Fitting a nanobody to a bacterial tyrosine phosphatase

An aspartate on a strand of this bacterial protein-tyrosine-phosphatase sat amid a mixed surface of charged side chains, exposed loop backbone and a small hydrophobic patch. A nanobody aimed at that surface was altered in rounds, each compared with the incumbent, the best design so far. All structures and binding outcomes here came from computation, and none was measured.

Target: MTQAILMVCLGNICRSPLAEGIMRHLITERGLEEQFTVDSCGTGSWHAGEAPHSGSRRVATQNGISLEGQRSRQLTRQDIVDFDWLVAMDTSNRNGIRHVDEQGLKHERTVLLLDYAGENSPRDVPDPYYEGGFEGVYKLIYRGCEGLLEHILAQS

Starting nanobody: QVQLVESGGGLVQAGGSLRLSCAASGFTSGIHRMHWYRQAPGKEREWVAAINIRIGSTHYADSVKGRFTISRDNAKNTVYLQMNSLKPEDTAVYYCNVGVYFGAGQGYEYWGQGTQVTVSS

Structure prediction before any mutation:
Amino acid sequence: MTQAILMVCLGNICRSPLAEGIMRHLITERGLEEQFTVDSCGTGSWHAGEAPHSGSRRVATQNGISLEGQRSRQLTRQDIVDFDWLVAMDTSNRNGIRHVDEQGLKHERTVLLLDYAGENSPRDVPDPYYEGGFEGVYKLIYRGCEGLLEHILAQS
Amino acid sequence: QVQLVESGGGLVQAGGSLRLSCAASGFTSGIHRMHWYRQAPGKEREWVAAINIRIGSTHYADSVKGRFTISRDNAKNTVYLQMNSLKPEDTAVYYCNVGVYFGAGQGYEYWGQGTQVTVSS
Repeated sequence: MTQAILMVCLGNICRSPLAEGIMRHLITERGLEEQFTVDSCGTGSWHAGEAPHSGSRRVATQNGISLEGQRSRQLTRQDIVDFDWLVAMDTSNRNGIRHVDEQGLKHERTVLLLDYAGENSPRDVPDPYYEGGFEGVYKLIYRGCEGLLEHILAQS
Repeated sequence: QVQLVESGGGLVQAGGSLRLSCAASGFTSGIHRMHWYRQAPGKEREWVAAINIRIGSTHYADSVKGRFTISRDNAKNTVYLQMNSLKPEDTAVYYCNVGVYFGAGQGYEYWGQGTQVTVSS
């Protein structure tokens, strides 16, 4: 049975594309690609149709991660139905998901990524759009994705 | 070898319908999403629709919501774009696009050759 993971940030050009690419990479490295599908979206729509930000593409490439073929899109109510895990990059993104999920259908499966990055992790992935810091953002997301994947696999 | 082949384009009157197909071949695995784009003469290529091949989740540009429907036939490795209530501004070359992940950090974008859609008044 295929599990569907949706990575969510504000614009879907910086943070959630990195999370999508990293999670796809981790799944593939474990030979689990037939058990998972990964996608990403944004709580806003300002960048719909755009490729990932050049900073995210650079840091991903430097770390052997591909973001090719990704395009920004907005979170929809159908995503609440279609995805088993809704993974927010920060608290504001989580609140945005919960706002769309009016019936609470996925309340238990709407999570903060960095809750899975260890006890000393910050709660929120910083938004690198204006101030940069893409390498630091990459490292936080990678750690969160590792922990989240372990968590998901332990529940099977 | 990897190929994406679009078909189903043609000339149609405003208000009419067309169904485009995008057949993918030469891919072993790694396709999770397929996209449709279009490019009108003298304009930048614009995103139209996407589908997650694994779960059937669909998404649309605002300009086509309610008129276009993307769907899949995984047995044929093919996606479709049903275009209804066509307008002259839908006139464009329509392209299929996929992102493919091969593992070990290697991923690529592939484009088809395009199929012409012309909507007359």

Residues are numbered sequentially along each chain, with no antibody numbering scheme.

Round 1. The first replacement was R33→S in CDR1. The arginine formed salt bridges with the target's E20 and D39, though it also lay near the target's positive R24. The predicted loss was large, and no reliable pose emerged. Serine was probably too short to keep hold of D39, and nothing else made up for it.

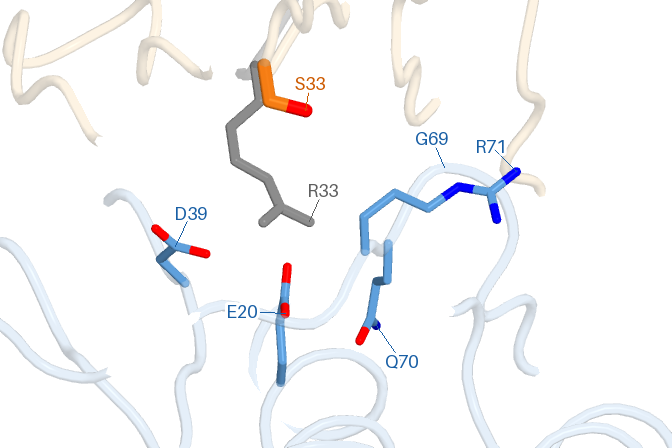
R33→S near target E20, D39 and R71, with the old side chain gray, the new one orange and target residues blue. Throughout, dashed lines are the polar contacts of just the one model drawn; the description keeps to bonds found in a majority of the models.

Round 2. G103→F put a ring in CDR3 where glycine had only grazed the target's T28. It ranked far lower and could not be placed with confidence. The ring may have lacked room, or the loop may have needed glycine's flexibility.

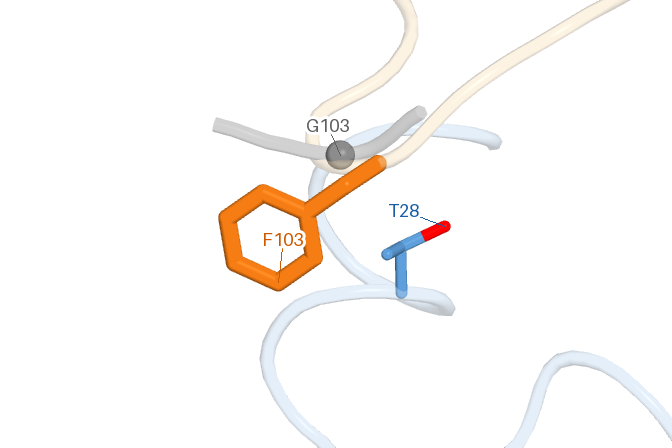
G103→F beside target T28.

Round 3. I55→V shortened a CDR2 side chain that rested against the target's A4, T37, D82 and F83. The variant underperformed in silico, and its pose was uncertain. With one carbon fewer, it perhaps covered this patch less well in the starting arrangement.

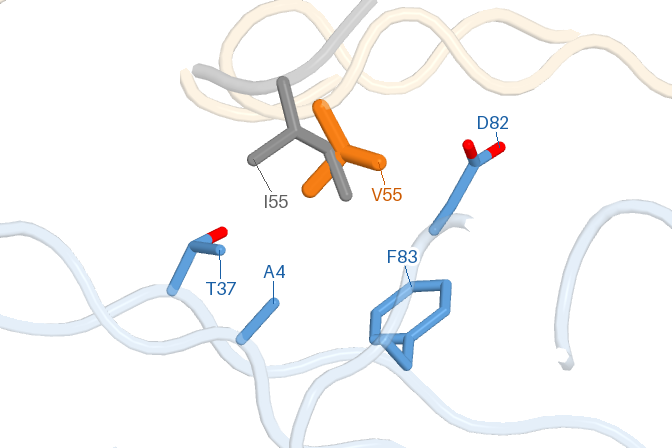
I55→V with target A4, T37, D82 and F83.

Round 4. R33→Q, H59→D and E109→Q came together. R33 paired with the target's E20 and D39, H59 hydrogen-bonded to its R73, and E109 formed a salt bridge with its R71. The trio scored far below the incumbent, with no dependable pose. Removing charge pairs at two places may have been costly, but the blame could not be divided.

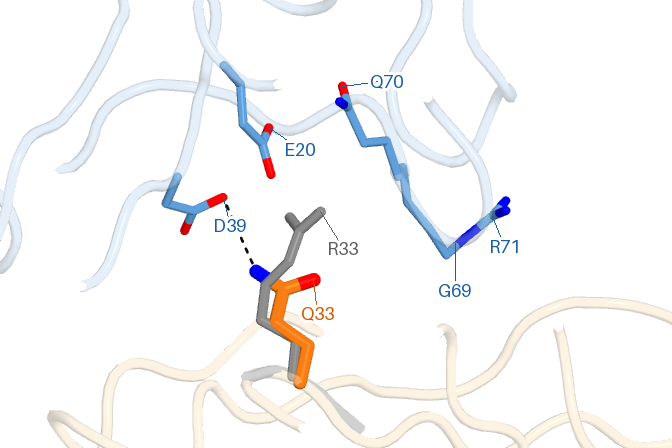
R33→Q with target E20, D39, G69 and R71.

Round 5. Q106→K added a charge to a CDR3 position that merely brushed the target's S66. The ranking was essentially unchanged, and the incumbent stayed. Lysine made equally little contact, so the position probably mattered little, although binder S57 lost its hydrogen bond to the target's D82.

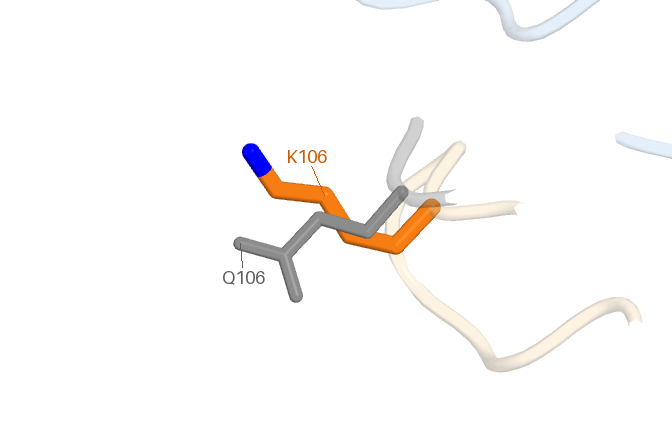
Q106→K, with no target residue near enough to draw.

Round 6. R54→Y replaced a CDR2 arginine that lay against the target's T37 and hydrogen-bonded to its T2 and the backbone of its E33, E34 and F36. The predicted effect was strongly negative, and the pose was unresolved. A rigid ring with one hydroxyl probably could not match arginine's reach and multiple donors.

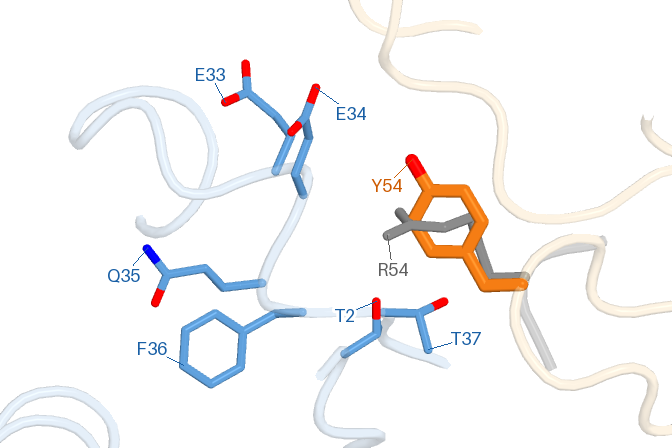
R54→Y with target T2, E33, E34, F36 and T37.

Round 7. N97→Q lengthened a CDR3 residue that had no lasting contact with the target. It ranked higher and became the incumbent. The extra methylene apparently let the amide reach the backbone of target G69, forming a hydrogen bond there as binder H35 lost its own. Binder H32 also gained a hydrogen bond and packing with the target's T37.

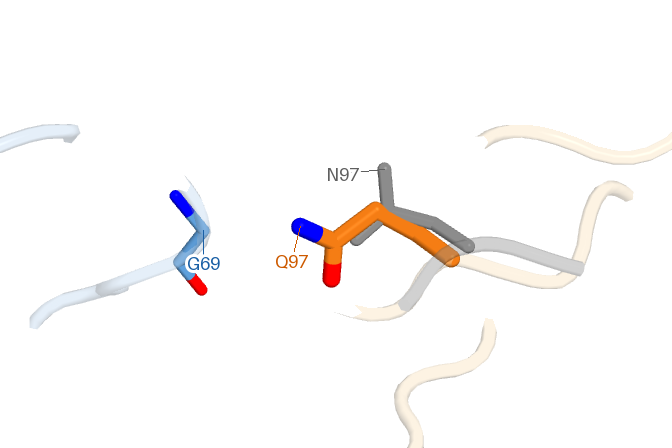
N97→Q beside target G69.

Round 8. S57→E changed a CDR2 serine that touched and hydrogen-bonded to the target's D82. The variant scored far below the Q97 design and yielded no trustworthy pose. A longer, negative side chain would probably be repelled by D82 and the target's neighboring D79.

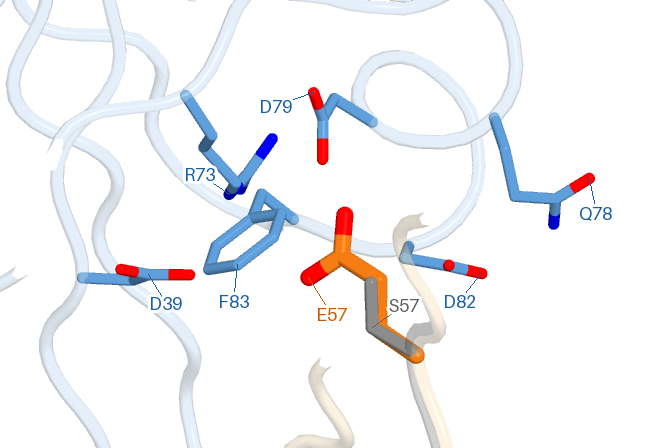
S57→E, laid onto the earlier design's pose, with target R73, D79, D82 and F83.

Round 9. G107→V added a branched side chain where CDR3 skimmed the target's S66 and E68. The result was a predicted loss. Valine packed against S66 and binder Y101 gained a hydrogen bond to target R24, but the binder's bonds to target H25, G69 and D79 disappeared. Nonpolar bulk may have displaced the loop without offering a hydrogen bond of its own.

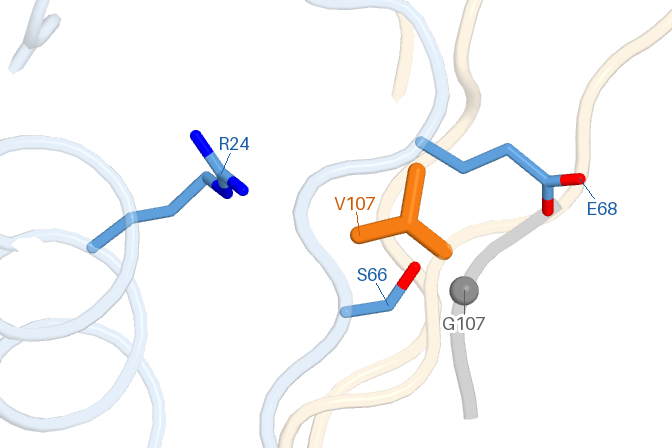
G107→V with target R24, S66 and E68.

Round 10. G99→S altered a CDR3 glycine in faint contact with the target's E68 and G69. It ranked much lower. Serine bonded to the backbone of both, while binder Q97 lost its bond to G69 and S57 its bond to target D82. Serine may have competed with Q97, though that exchange hardly explained so large a drop.

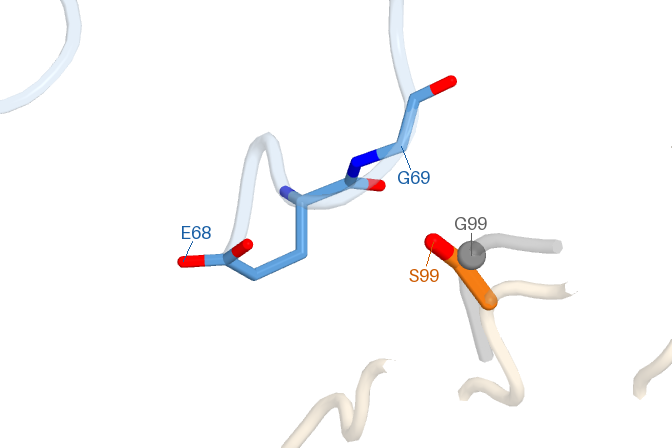
G99→S with target E68 and G69.

Round 11. H32→E replaced the CDR1 histidine that now leaned on and hydrogen-bonded to the target's T37. It outperformed the incumbent in silico and was kept alongside Q97. Glutamate formed a salt bridge with target R24, a plausible source of the gain. Binder G105 also made a backbone hydrogen bond with target S66, which Y101 stopped packing against.

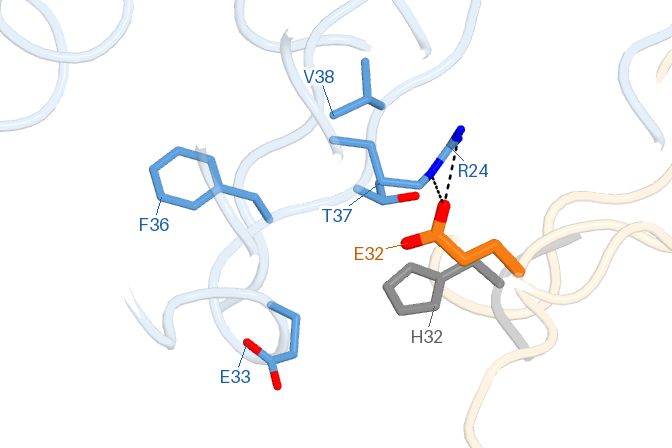
H32→E with target R24, F36, T37 and V38.

Round 12. G107→S revisited a glycine whose backbone now hydrogen-bonded to the target's S66. The predicted effect was positive, and serine was carried forward. It kept that bond and added others to the side chain of S66 and the backbone of target S66 and E68. A small hydroxyl seemed to suit this polar loop better than valine's methyl groups had.

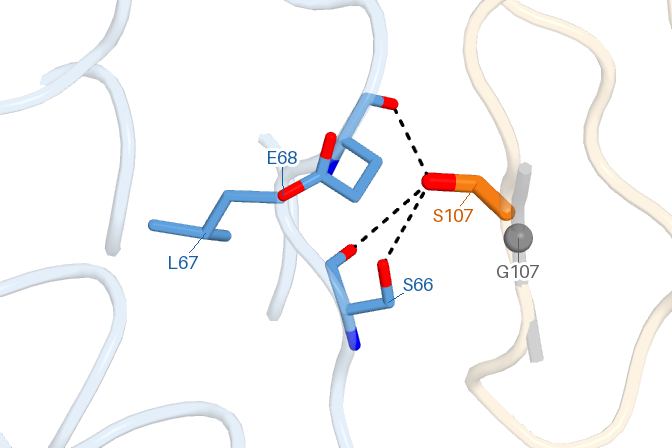
G107→S with target S66, L67 and E68.

Round 13. N52→L, Y101→I and S107→T were combined. N52 hydrogen-bonded to the target's T37, Y101 lay against its R24 and T28, and S107 bonded to its S66 and E68. The combination underperformed badly in silico. Leucine traded a hydrogen bond for packing on target D39 and F83, isoleucine retained only R24, and threonine kept just some of serine's bonds. Any of these could have contributed.

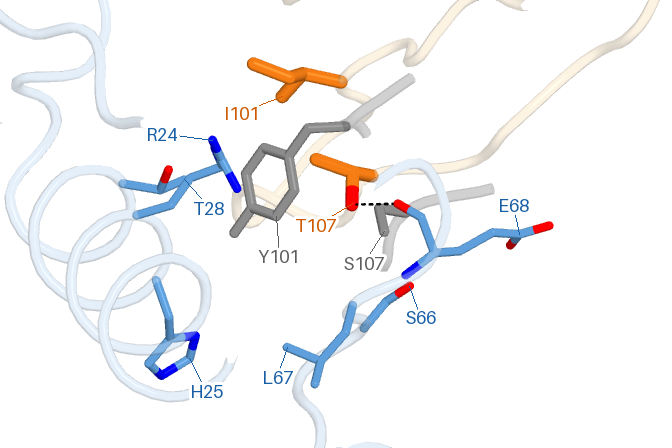
S107→T and Y101→I with target R24, T28, S66 and E68.

Round 14. The next set was I55→K, G99→Y and Y101→H. I55 contacted the target's T37, D82 and F83, G99 grazed its G69, and Y101 met its R24 and T28. The set ranked far lower, without a credible pose. A charge beside F83 or a ring in glycine's place could have been disruptive, but no replacement was tested alone.

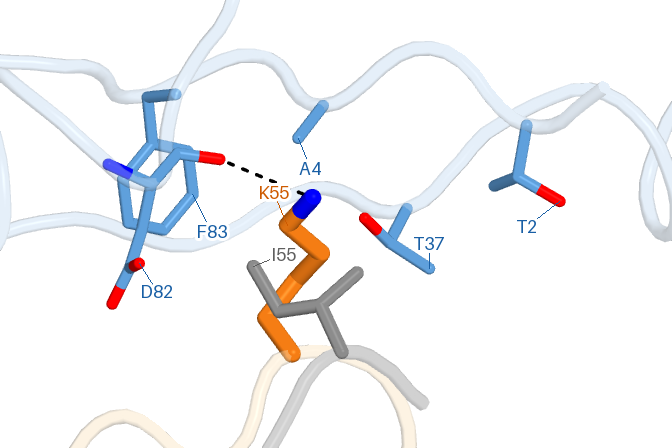
I55→K with target A4, T37, D82 and F83.

Round 15. R33→N, I55→V and Y101→W were made together. R33 paired with the target's E20 and D39 and bonded to its V38 backbone, while I55 and Y101 had the same contacts as before. The variant scored above the incumbent and replaced it. N33 and N52 both hydrogen-bonded to target D39, valine kept D82 and F83, and tryptophan packed on R24. Binder R54 lost its bonds to target T2 and E33. Neutral amides may have served D39 without putting a positive charge near R24, but no single replacement could be credited. Valine's earlier loss suggested that its effect depended on its neighbors.

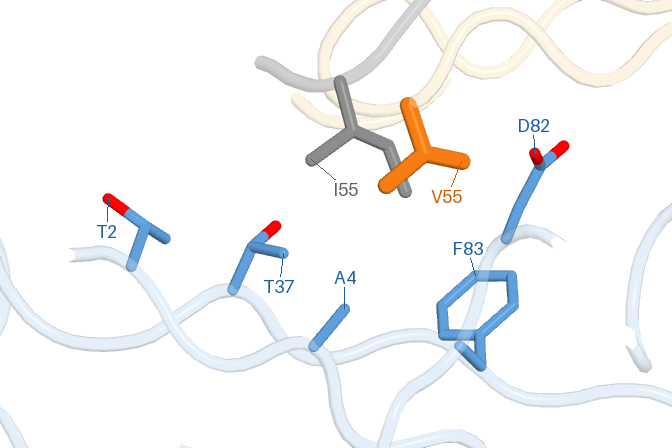
I55→V with target A4, T37, D82 and F83.

That last design was the best overall, ranking far above the start with a confidently predicted interface. It carried H32→E, R33→N, I55→V, N97→Q, Y101→W and G107→S.

Final nanobody: QVQLVESGGGLVQAGGSLRLSCAASGFTSGIENMHWYRQAPGKEREWVAAINIRVGSTHYADSVKGRFTISRDNAKNTVYLQMNSLKPEDTAVYYCQVGVWFGAGQSYEYWGQGTQVTVSS

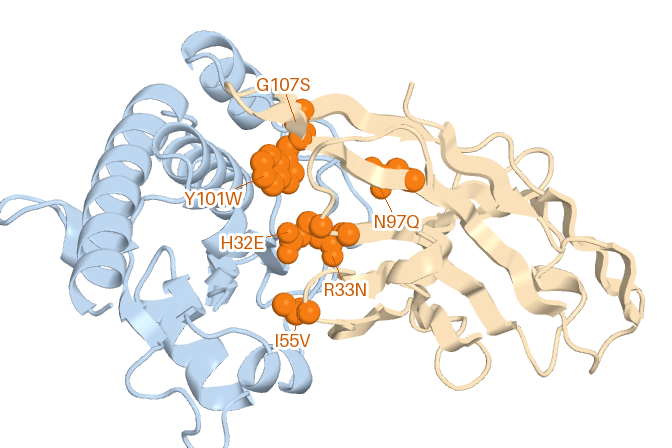
The final complex, with the target pale blue, the binder pale orange and the changed side chains as orange spheres.

The predictions favored a partner for target D39 at binder position 33: arginine, or asparagine in the final combination, supported by N52. They favored glutamate at 32, although in the final model it bonded to target T37 rather than R24. Along the target's S66 to G69 loop, they preferred hydrogen bonds from glutamine at 97 and serine at 107. The best design also kept a branched hydrophobic residue at 55 against target F83, an aromatic at 101 against R24, and R54, H59 and E109 facing target T37, R73 and R71, respectively. The predictions argued against serine at 33, tyrosine at 54, an acid at 57, valine at 107, and the replacements tried for the glycines at 99 and 103.